Student: The target is the YbjN domain-containing protein from Phaeodactylibacter.

Target sequence: MTTKKVQRALDKAGYHYEGEPGAWLLYESKYILLLFSDETENRLRIFTPVIESNEIGPQQLEQMLTANFLDAQDARYSLHEGFVVSLFTHPLRSMTREQLYDGIQQVINLSRSFGSSYSGSSAGPDPPLEKEEDEALKKRT

Starting minibinder: MSKKEKELIELIKDYVKALKFIIKLLKRILKNPRARKFYGISAAKLRRFIKTFEKAFERNKRKLQ

Computed backbone of the complex, before any changes:
Amino acid sequence: MTTKKVQRALDKAGYHYEGEPGAWLLYESKYILLLFSDETENRLRIFTPVIESNEIGPQQLEQMLTANFLDAQDARYSLHEGFVVSLFTHPLRSMTREQLYDGIQQVINLSRSFGSSYSGSSAGPDPPLEKEEDEALKKRT
Amino acid sequence: MSKKEKELIELIKDYVKALKFIIKLLKRILKNPRARKFYGISAAKLRRFIKTFEKAFERNKRKLQ
Repeated sequence: MTTKKVQRALDKAGYHYEGEPGAWLLYESKYILLLFSDETENRLRIFTPVIESNEIGPQQLEQMLTANFLDAQDARYSLHEGFVVSLFTHPLRSMTREQLYDGIQQVINLSRSFGSSYSGSSAGPDPPLEKEEDEALKKRT
Repeated sequence: MSKKEKELIELIKDYVKALKFIIKLLKRILKNPRARKFYGISAAKLRRFIKTFEKAFERNKRKLQ
């Protein structure tokens, strides 16, 4: 694909997005994904922040590394700018529309799996963020 | 409150959380020239995204009042 073809593919699938060719924000279900295409480096990146890195411990990091191997398919958890992100990368020129749509879904699935993960140790579904958000909203209603 | 109204409120809550994270992440990328070069995005384009999302964040927060 090219950057223009990525935008046409998003339009054809009926994705709701904002942005400009090469840098899009995709609204899908309850998720917001960043999509960046780079024709010079021949890369398409799809990612979304899942949790701040300072809110997770070593056991959660080990579980994420294990999930990267066993469960994440072509996506992965990564550390970036103080966040854990769900990330998919692919060579841009060789990528098909089907691979783009599948990559979007893989990032969503990996982000969802974090929220519904294993209840042992400190790895609970979004407990600190969901608590803060729910408490703030209750106070407003 | 109906099931549909509760489902809409939960979706808006999820959007508010996602927007908060995205804005924070984009601001960190804005302050990091290596990150901007890595993604191939200009500071000007990134500032436009941040403004757009801050407006979307405020709009969605108001829906929860």

Tutor: Every structure and binding outcome here is computed, not measured.

Student: How would you characterise the predicted outcome of the binder edits D14→Q + L25→K?

Tutor: Greatly impaired binding, so the starting design remains the reference. Binder L25, on helix 1, sits against target F47, P49, E81 and F83, while D14 touches target K30. The variant cannot be placed reliably. Burying a charged lysine in that largely hydrophobic patch is the likely problem, though the edits are not separated.

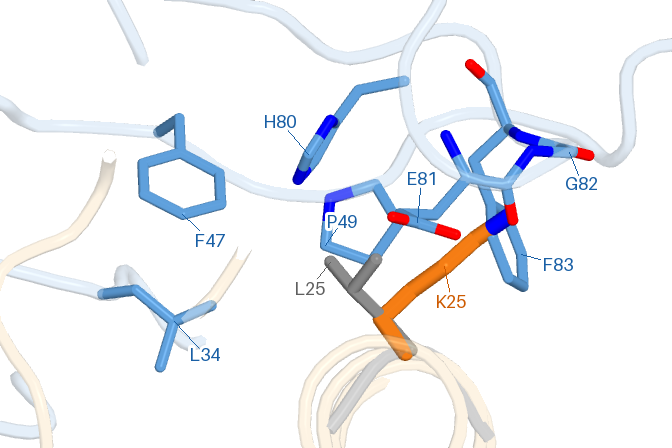
Binder L25→K, overlaid on the earlier pose, with the old side chain gray, the new one orange and target residues including F47, P49 and F83 blue. Dashes in these pictures mark polar contacts in a single prediction; the discussion ignores those that don't recur across predictions.

Student: Is K24→T + R28→Y predicted to weaken or strengthen the association?

Tutor: It weakens it greatly. In the reference, binder K24 and R28 form salt bridges with target E52, and R28 hydrogen-bonds to the target backbone at E81 and G82. The variant's pose is uncertain, but losing the positive charges beside these acidic residues plausibly explains the drop.

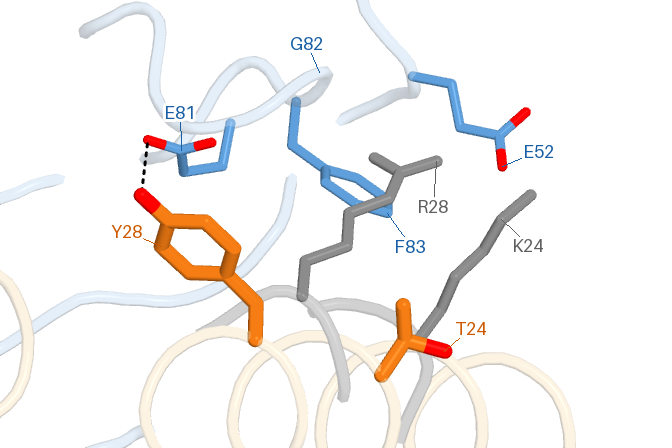
Binder K24→T + R28→Y beside target E52, E81, G82 and F83.

Student: Does F21→L + F38→M cost us any predicted binding?

Tutor: No, it roughly holds, and the reference stays. Binder L21 keeps target P49 and F83 but lets go of V50. On helix 2, M38 still meets target R45, without the backbone hydrogen bond. The pose shifts, and new contacts from binder I41 and F53 may compensate.

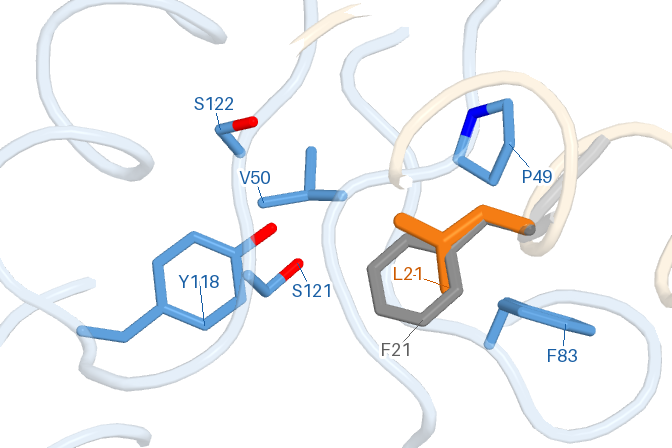
Binder F21→L near target P49, V50 and F83, with the old binder overlaid on the new pose.

Student: Does L11→T + I41→L show enhanced predicted affinity over the reference?

Tutor: No, comparable, so neither edit is kept. Binder L11 rests on target K30, which threonine only grazes. In a binder loop, L41 settles against target F36, which isoleucine hardly reaches. A small loss and a small gain may cancel.

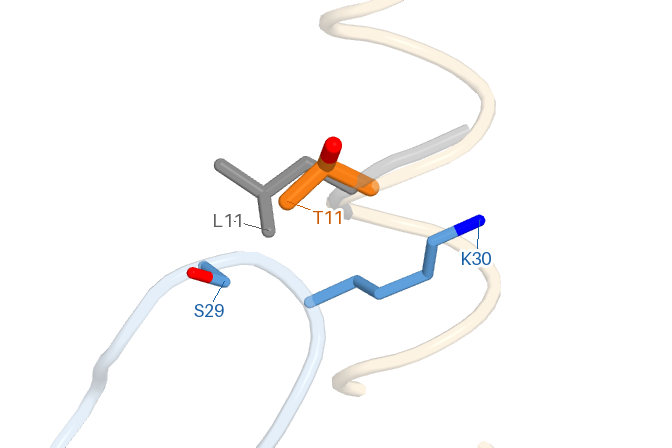
Binder L11→T near target S29 and K30, with the old binder overlaid on the new pose.

Student: Say whether A35→S + Y39→F hurts or helps modelled binding.

Tutor: It helps greatly, and this variant becomes the reference. On helix 2, F39 retains tyrosine's contacts with target F36, R45 and F47 but gives up the hydrogen bond to H80. Binder S35 now bonds to that histidine, whereas alanine only brushes target E81. Serine may be the better-placed partner, leaving a nonpolar ring among the aromatics, but the credit belongs to the pair. The gain comes despite binder R28 losing its salt bridge to target E52.

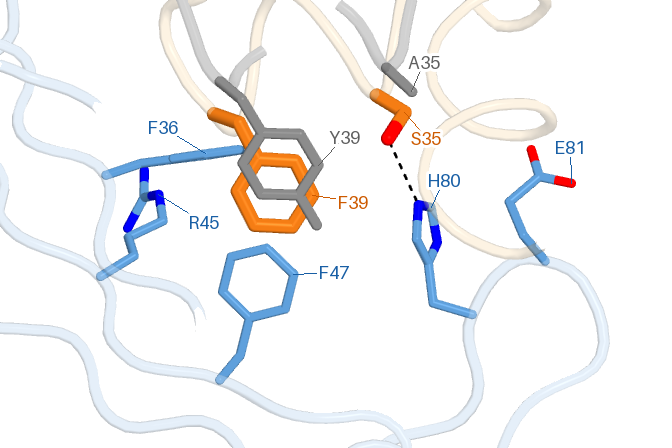
Binder A35→S + Y39→F with target F36, R45, F47, H80 and E81.

Student: What is the computed outcome of Y15→K + L19→Y?

Tutor: Impaired binding. Binder Y15 lies against target Y27, K30 and I32 and hydrogen-bonds to the backbone of S29; lysine keeps almost none of this. Binder Y19 adds target Y27 to leucine's contact with I32, apparently too little to make up the difference.

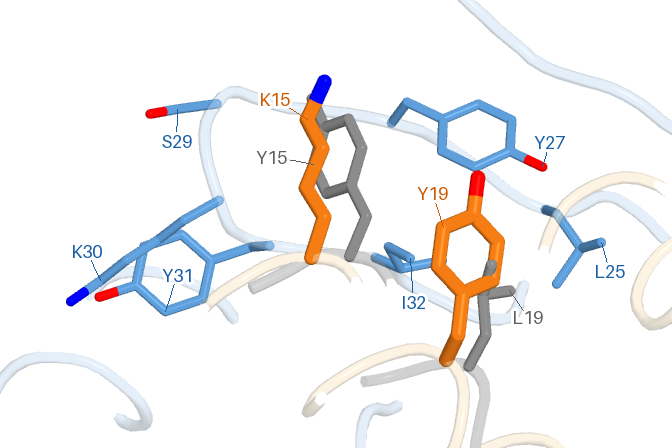
Binder Y15→K + L19→Y near target Y27, S29, K30 and I32.

Student: Does L11→I + R28→Y weaken or strengthen the modelled association?

Tutor: It weakens it sharply. Binder Y28 still touches target E81 but lacks arginine's hydrogen bond to its backbone, and binder I11 loses target K30. Both trials containing R28→Y fare badly, which suggests that arginine matters here, although neither isolates it.

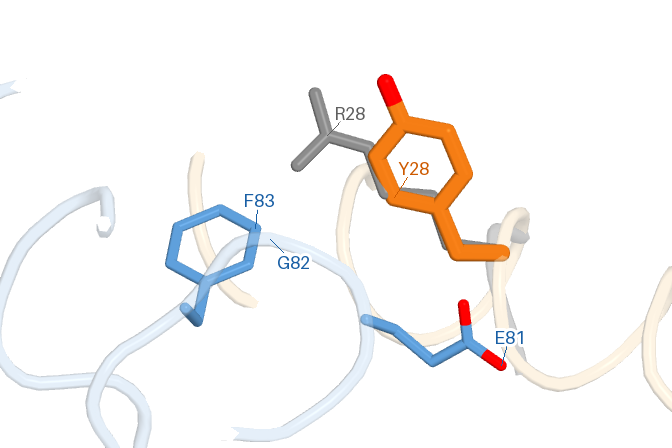
Binder R28→Y beside target E81, G82 and F83.

Student: Is there a predicted cost to L25→F + F38→A?

Tutor: Yes, some binding is lost. Binder F25 keeps leucine's partners and adds target L34, H80 and V85, while binder I29 loses H80. Binder A38 keeps the backbone hydrogen bond to target R45 but has no ring to lay against it. That lost packing may outweigh the additions.

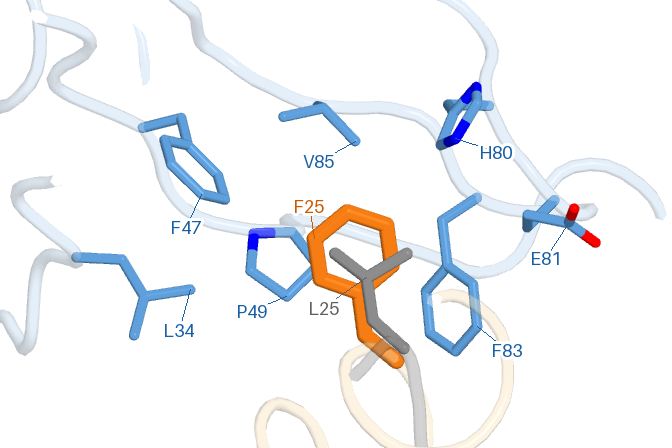
Binder L25→F among target L34, F47, P49, H80, F83 and V85.

Student: Is A18→F + L25→F expected to enhance affinity over the reference?

Tutor: No, to diminish it. Binder F25 adds target V85, and F18 touches target I32 as alanine does. However, the pose shifts, and binder Y15 loses its hold on target Y27, S29 and K30. A bulky ring at position 18 may push that part of helix 1 away.

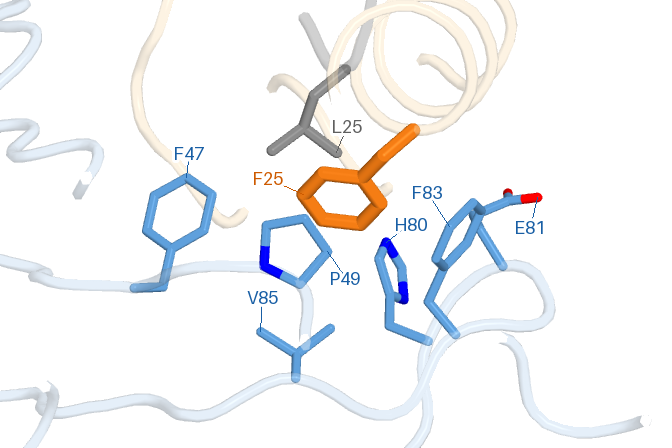
Binder L25→F with target F47, P49, F83 and V85.

Student: Does L11→E + L19→F hurt or help predicted binding?

Tutor: It hurts. Binder E11 gives up target K30 and finds no stable partner. Binder F19 reaches target Y27 as well as I32, but Y15 loses its hydrogen bond to target S29. As with tyrosine at 19, binder I22 parts from target L25, so a ring here may disturb neighbouring packing.

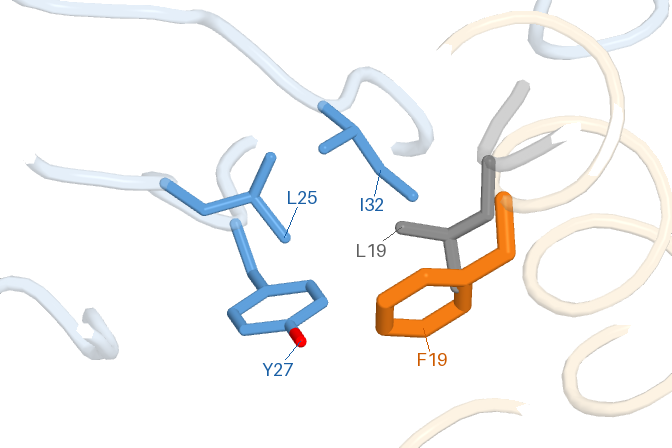
Binder L19→F near target L25, Y27 and I32.

Student: Characterise the modelled outcome of F21→L + F38→Q.

Tutor: Impaired binding. Binder L21 keeps target P49 and F83, while Q38 retains the backbone hydrogen bond to target R45 but no longer nestles against it. Methionine preserves that packing and alanine does not, so its loss is a plausible cause, even with binder R28 regaining target E52.

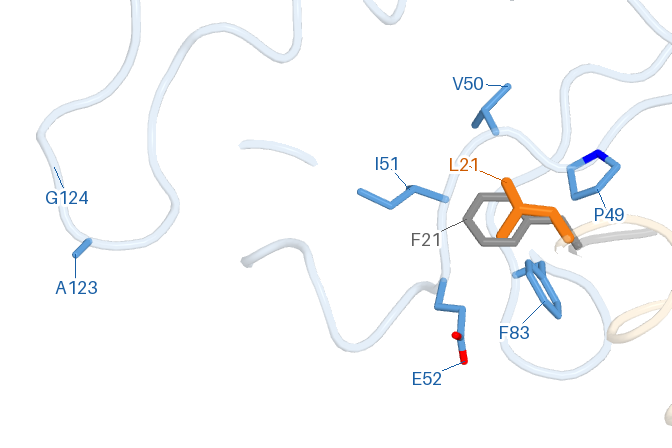
Binder F21→L near target P49, V50, I51, E52 and F83.

Student: Would F21→L + G40→N weaken or strengthen the predicted association?

Tutor: It weakens it greatly. Binder L21 again keeps target P49 and F83. In the binder loop, N40 hydrogen-bonds to target D38, which glycine scarcely touches, but binder F38 loses its backbone bond to target R45. Glycine may allow a loop shape that supports that bond.

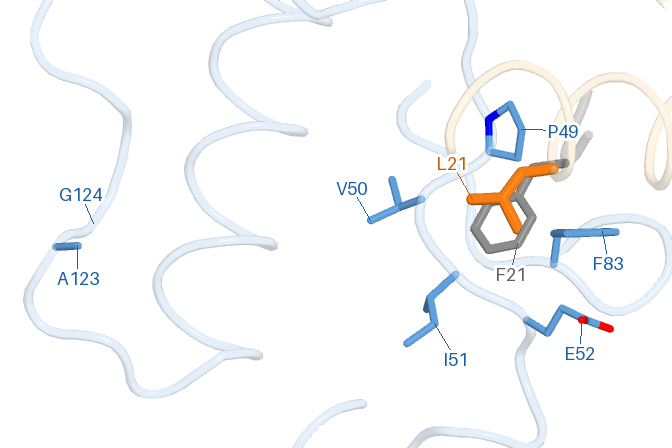
Binder F21→L with target residues including P49 and F83.

Student: Does L11→F + A18→L cost anything in computed binding?

Tutor: Yes, binding drops. Binder F11 only skims target K30. Binder L18 adds target Y31 to its I32 contact, but binder Y15 loses target K30 and the bond to S29. This echoes A18→F and suggests that position 18 has little spare room.

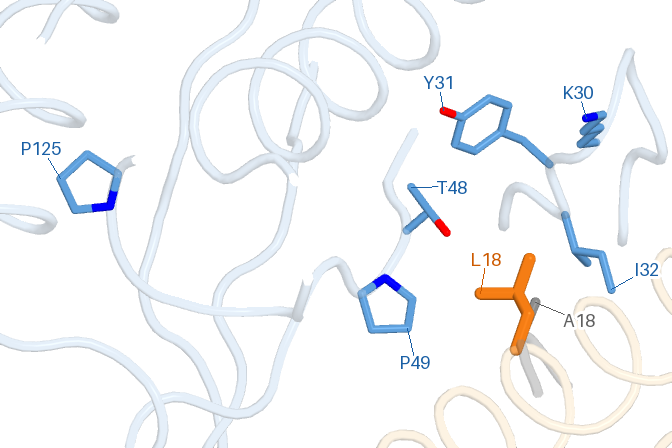
Binder A18→L near target K30, Y31 and I32.

Student: Does L19→V + F39→Y show enhanced modelled affinity?

Tutor: No, greatly diminished. Binder Y39 recovers its hydrogen bond to target H80, yet the shorter V19 hardly reaches target I32, and binder Y15 loses target Y27, S29 and K30. Either edit could be responsible; restoring a hydrogen bond does not ensure a better design.

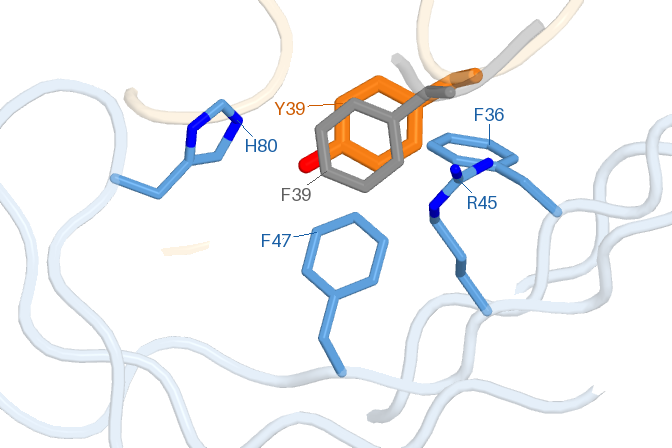
Binder F39→Y among target F36, R45, F47 and H80.

Student: Say whether L11→E + L25→W is expected to hurt or help binding.

Tutor: It hurts badly. Binder W25 adds target L34, H80 and V85, with a hydrogen bond to the H80 backbone. Meanwhile, binder positions 11 and 15 lose target K30, Y15 loses its bond to target S29, and binder I22 leaves target L25. Tryptophan may be too large to let helix 1 settle, though glutamate may contribute too.

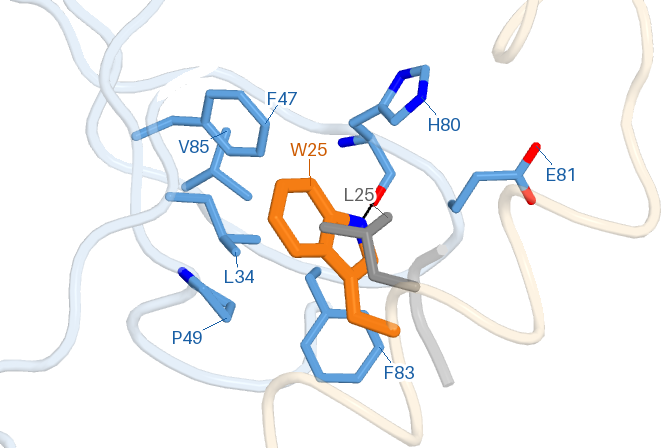
Binder L25→W among target L34, F47, P49, H80, F83 and V85.

Student: What binding outcome is predicted for D14→I + F49→K?

Tutor: Essentially unchanged, so the reference stays. Binder I14 meets target K30, Y118 and S119, where aspartate makes little contact. On helix 3, K49 keeps target A23 and forms a salt bridge with E20, but binder R48 loses its own bridge to that residue. This looks like an exchange with little net benefit.

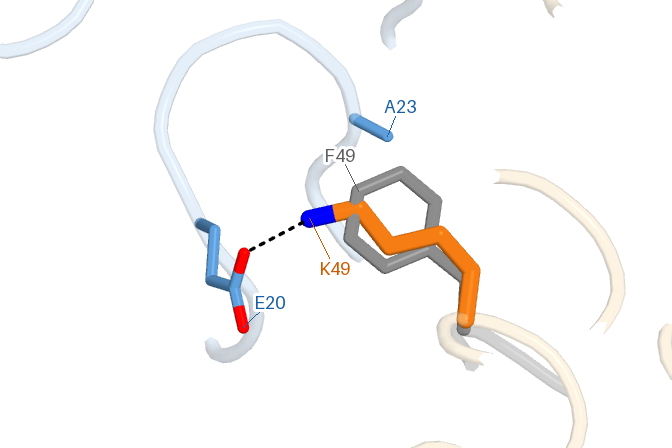
Binder F49→K beside target E20 and A23.

Student: Does L25→F + F53→V weaken or strengthen the computed association?

Tutor: It strengthens it, and this variant becomes the reference. Binder F25 adds target H80 and V85, and binder F21 gains target I51 and E52. On helix 3, the smaller V53 keeps target L25 but releases L34; binder I22, L26 and I29 also shed contacts. Since L25→F fares worse with other partners, trimming position 53 may help accommodate the ring, but neither edit appears alone.

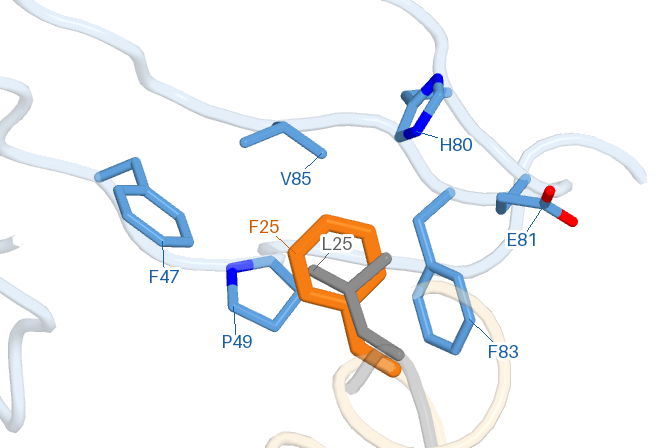
Binder L25→F with target F47, P49, H80, F83 and V85.

Student: Does F38→Y + F39→L cost us anything?

Tutor: No, predicted binding holds about level, and the reference stays. Binder Y38 adds a hydrogen bond to target R45 but loses L87. Binder L39 keeps target F36 and F47 while releasing R45. In this pairing, a nonaromatic hydrophobic side chain seems adequate at 39.

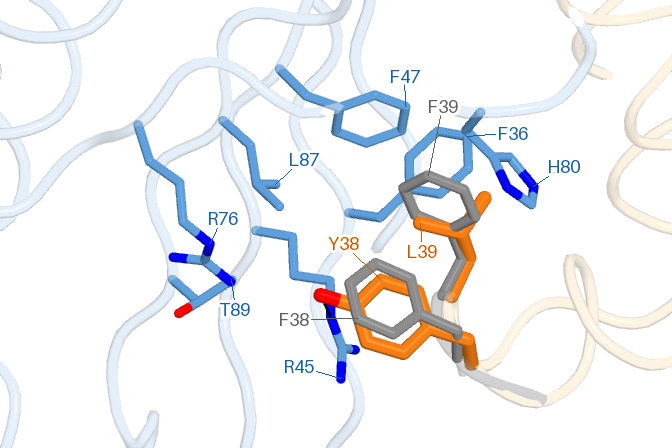
Binder F38→Y + F39→L near target F36, R45, F47 and L87.

Student: Does K24→Y + R48→K show enhanced predicted affinity over the reference?

Tutor: No, comparable, so neither edit is kept. Binder Y24 loses lysine's salt bridge to target E52 and only brushes F83, while binder K48 preserves arginine's bridge to target E20. The charge at 24 appears dispensable here, perhaps because binder R28 also pairs with target E52.

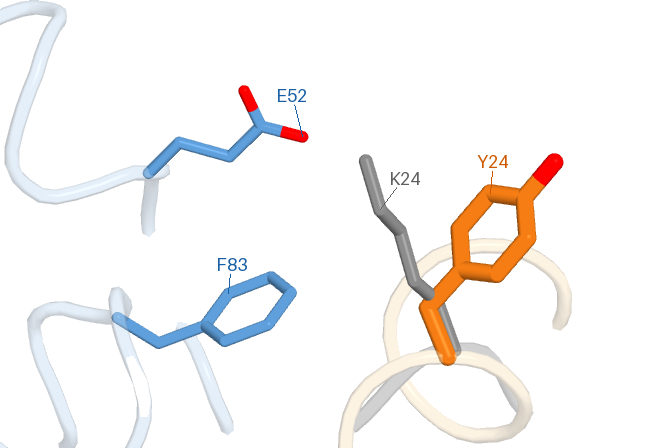
Binder K24→Y beside target E52 and F83.

Student: Which design comes out best overall?

Tutor: The one carrying L25→F + A35→S + Y39→F + F53→V. It is predicted to bind far better than the start, with a confidently modelled interface.

Its sequence: MSKKEKELIELIKDYVKALKFIIKFLKRILKNPRSRKFFGISAAKLRRFIKTVEKAFERNKRKLQ

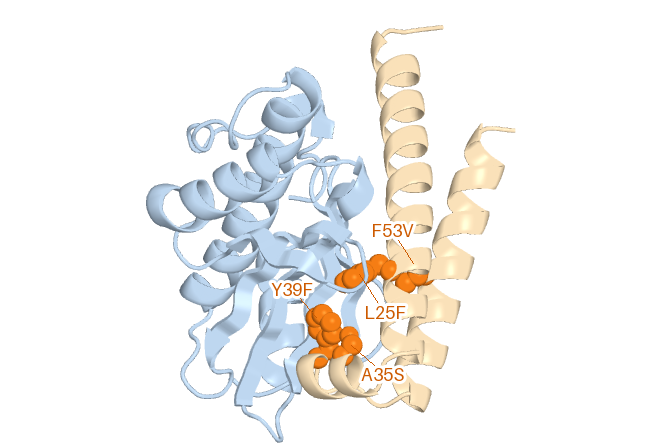
The whole final complex, with the target pale blue, the binder pale orange and side chains that differ from the start as orange spheres.

Student: What does this target want from a binder?

Tutor: The predictions favor a hydrophobic face on helix 1, with F21 and F25 covering the target patch around P49 and F83, and A18, L19 and I22 against target I32. The ring at binder position 25 comes out ahead only alongside the smaller V53. Polar contacts flank this face: binder Y15 bonds to the target backbone at S29, and binder R28 to the backbone at E81, while also pairing with target E52.

On helix 2, they favor serine at 35 for target H80, together with a nonpolar phenylalanine or leucine at 39 for target F36 and F47. Position 38 suits a side chain that lies against target R45, such as phenylalanine, tyrosine or methionine. On helix 3, a positive charge at 48 or 49 can meet target E20.

Because the edits come in pairs, the warnings are inferences. The predictions disfavor lysine or tryptophan at binder position 25, bulk at 18, rings or valine at 19, alanine or glutamine at 38, and the replacements tried for Y15, R28 and G40. Above all, they favor added contacts that leave the existing backbone hydrogen bonds intact.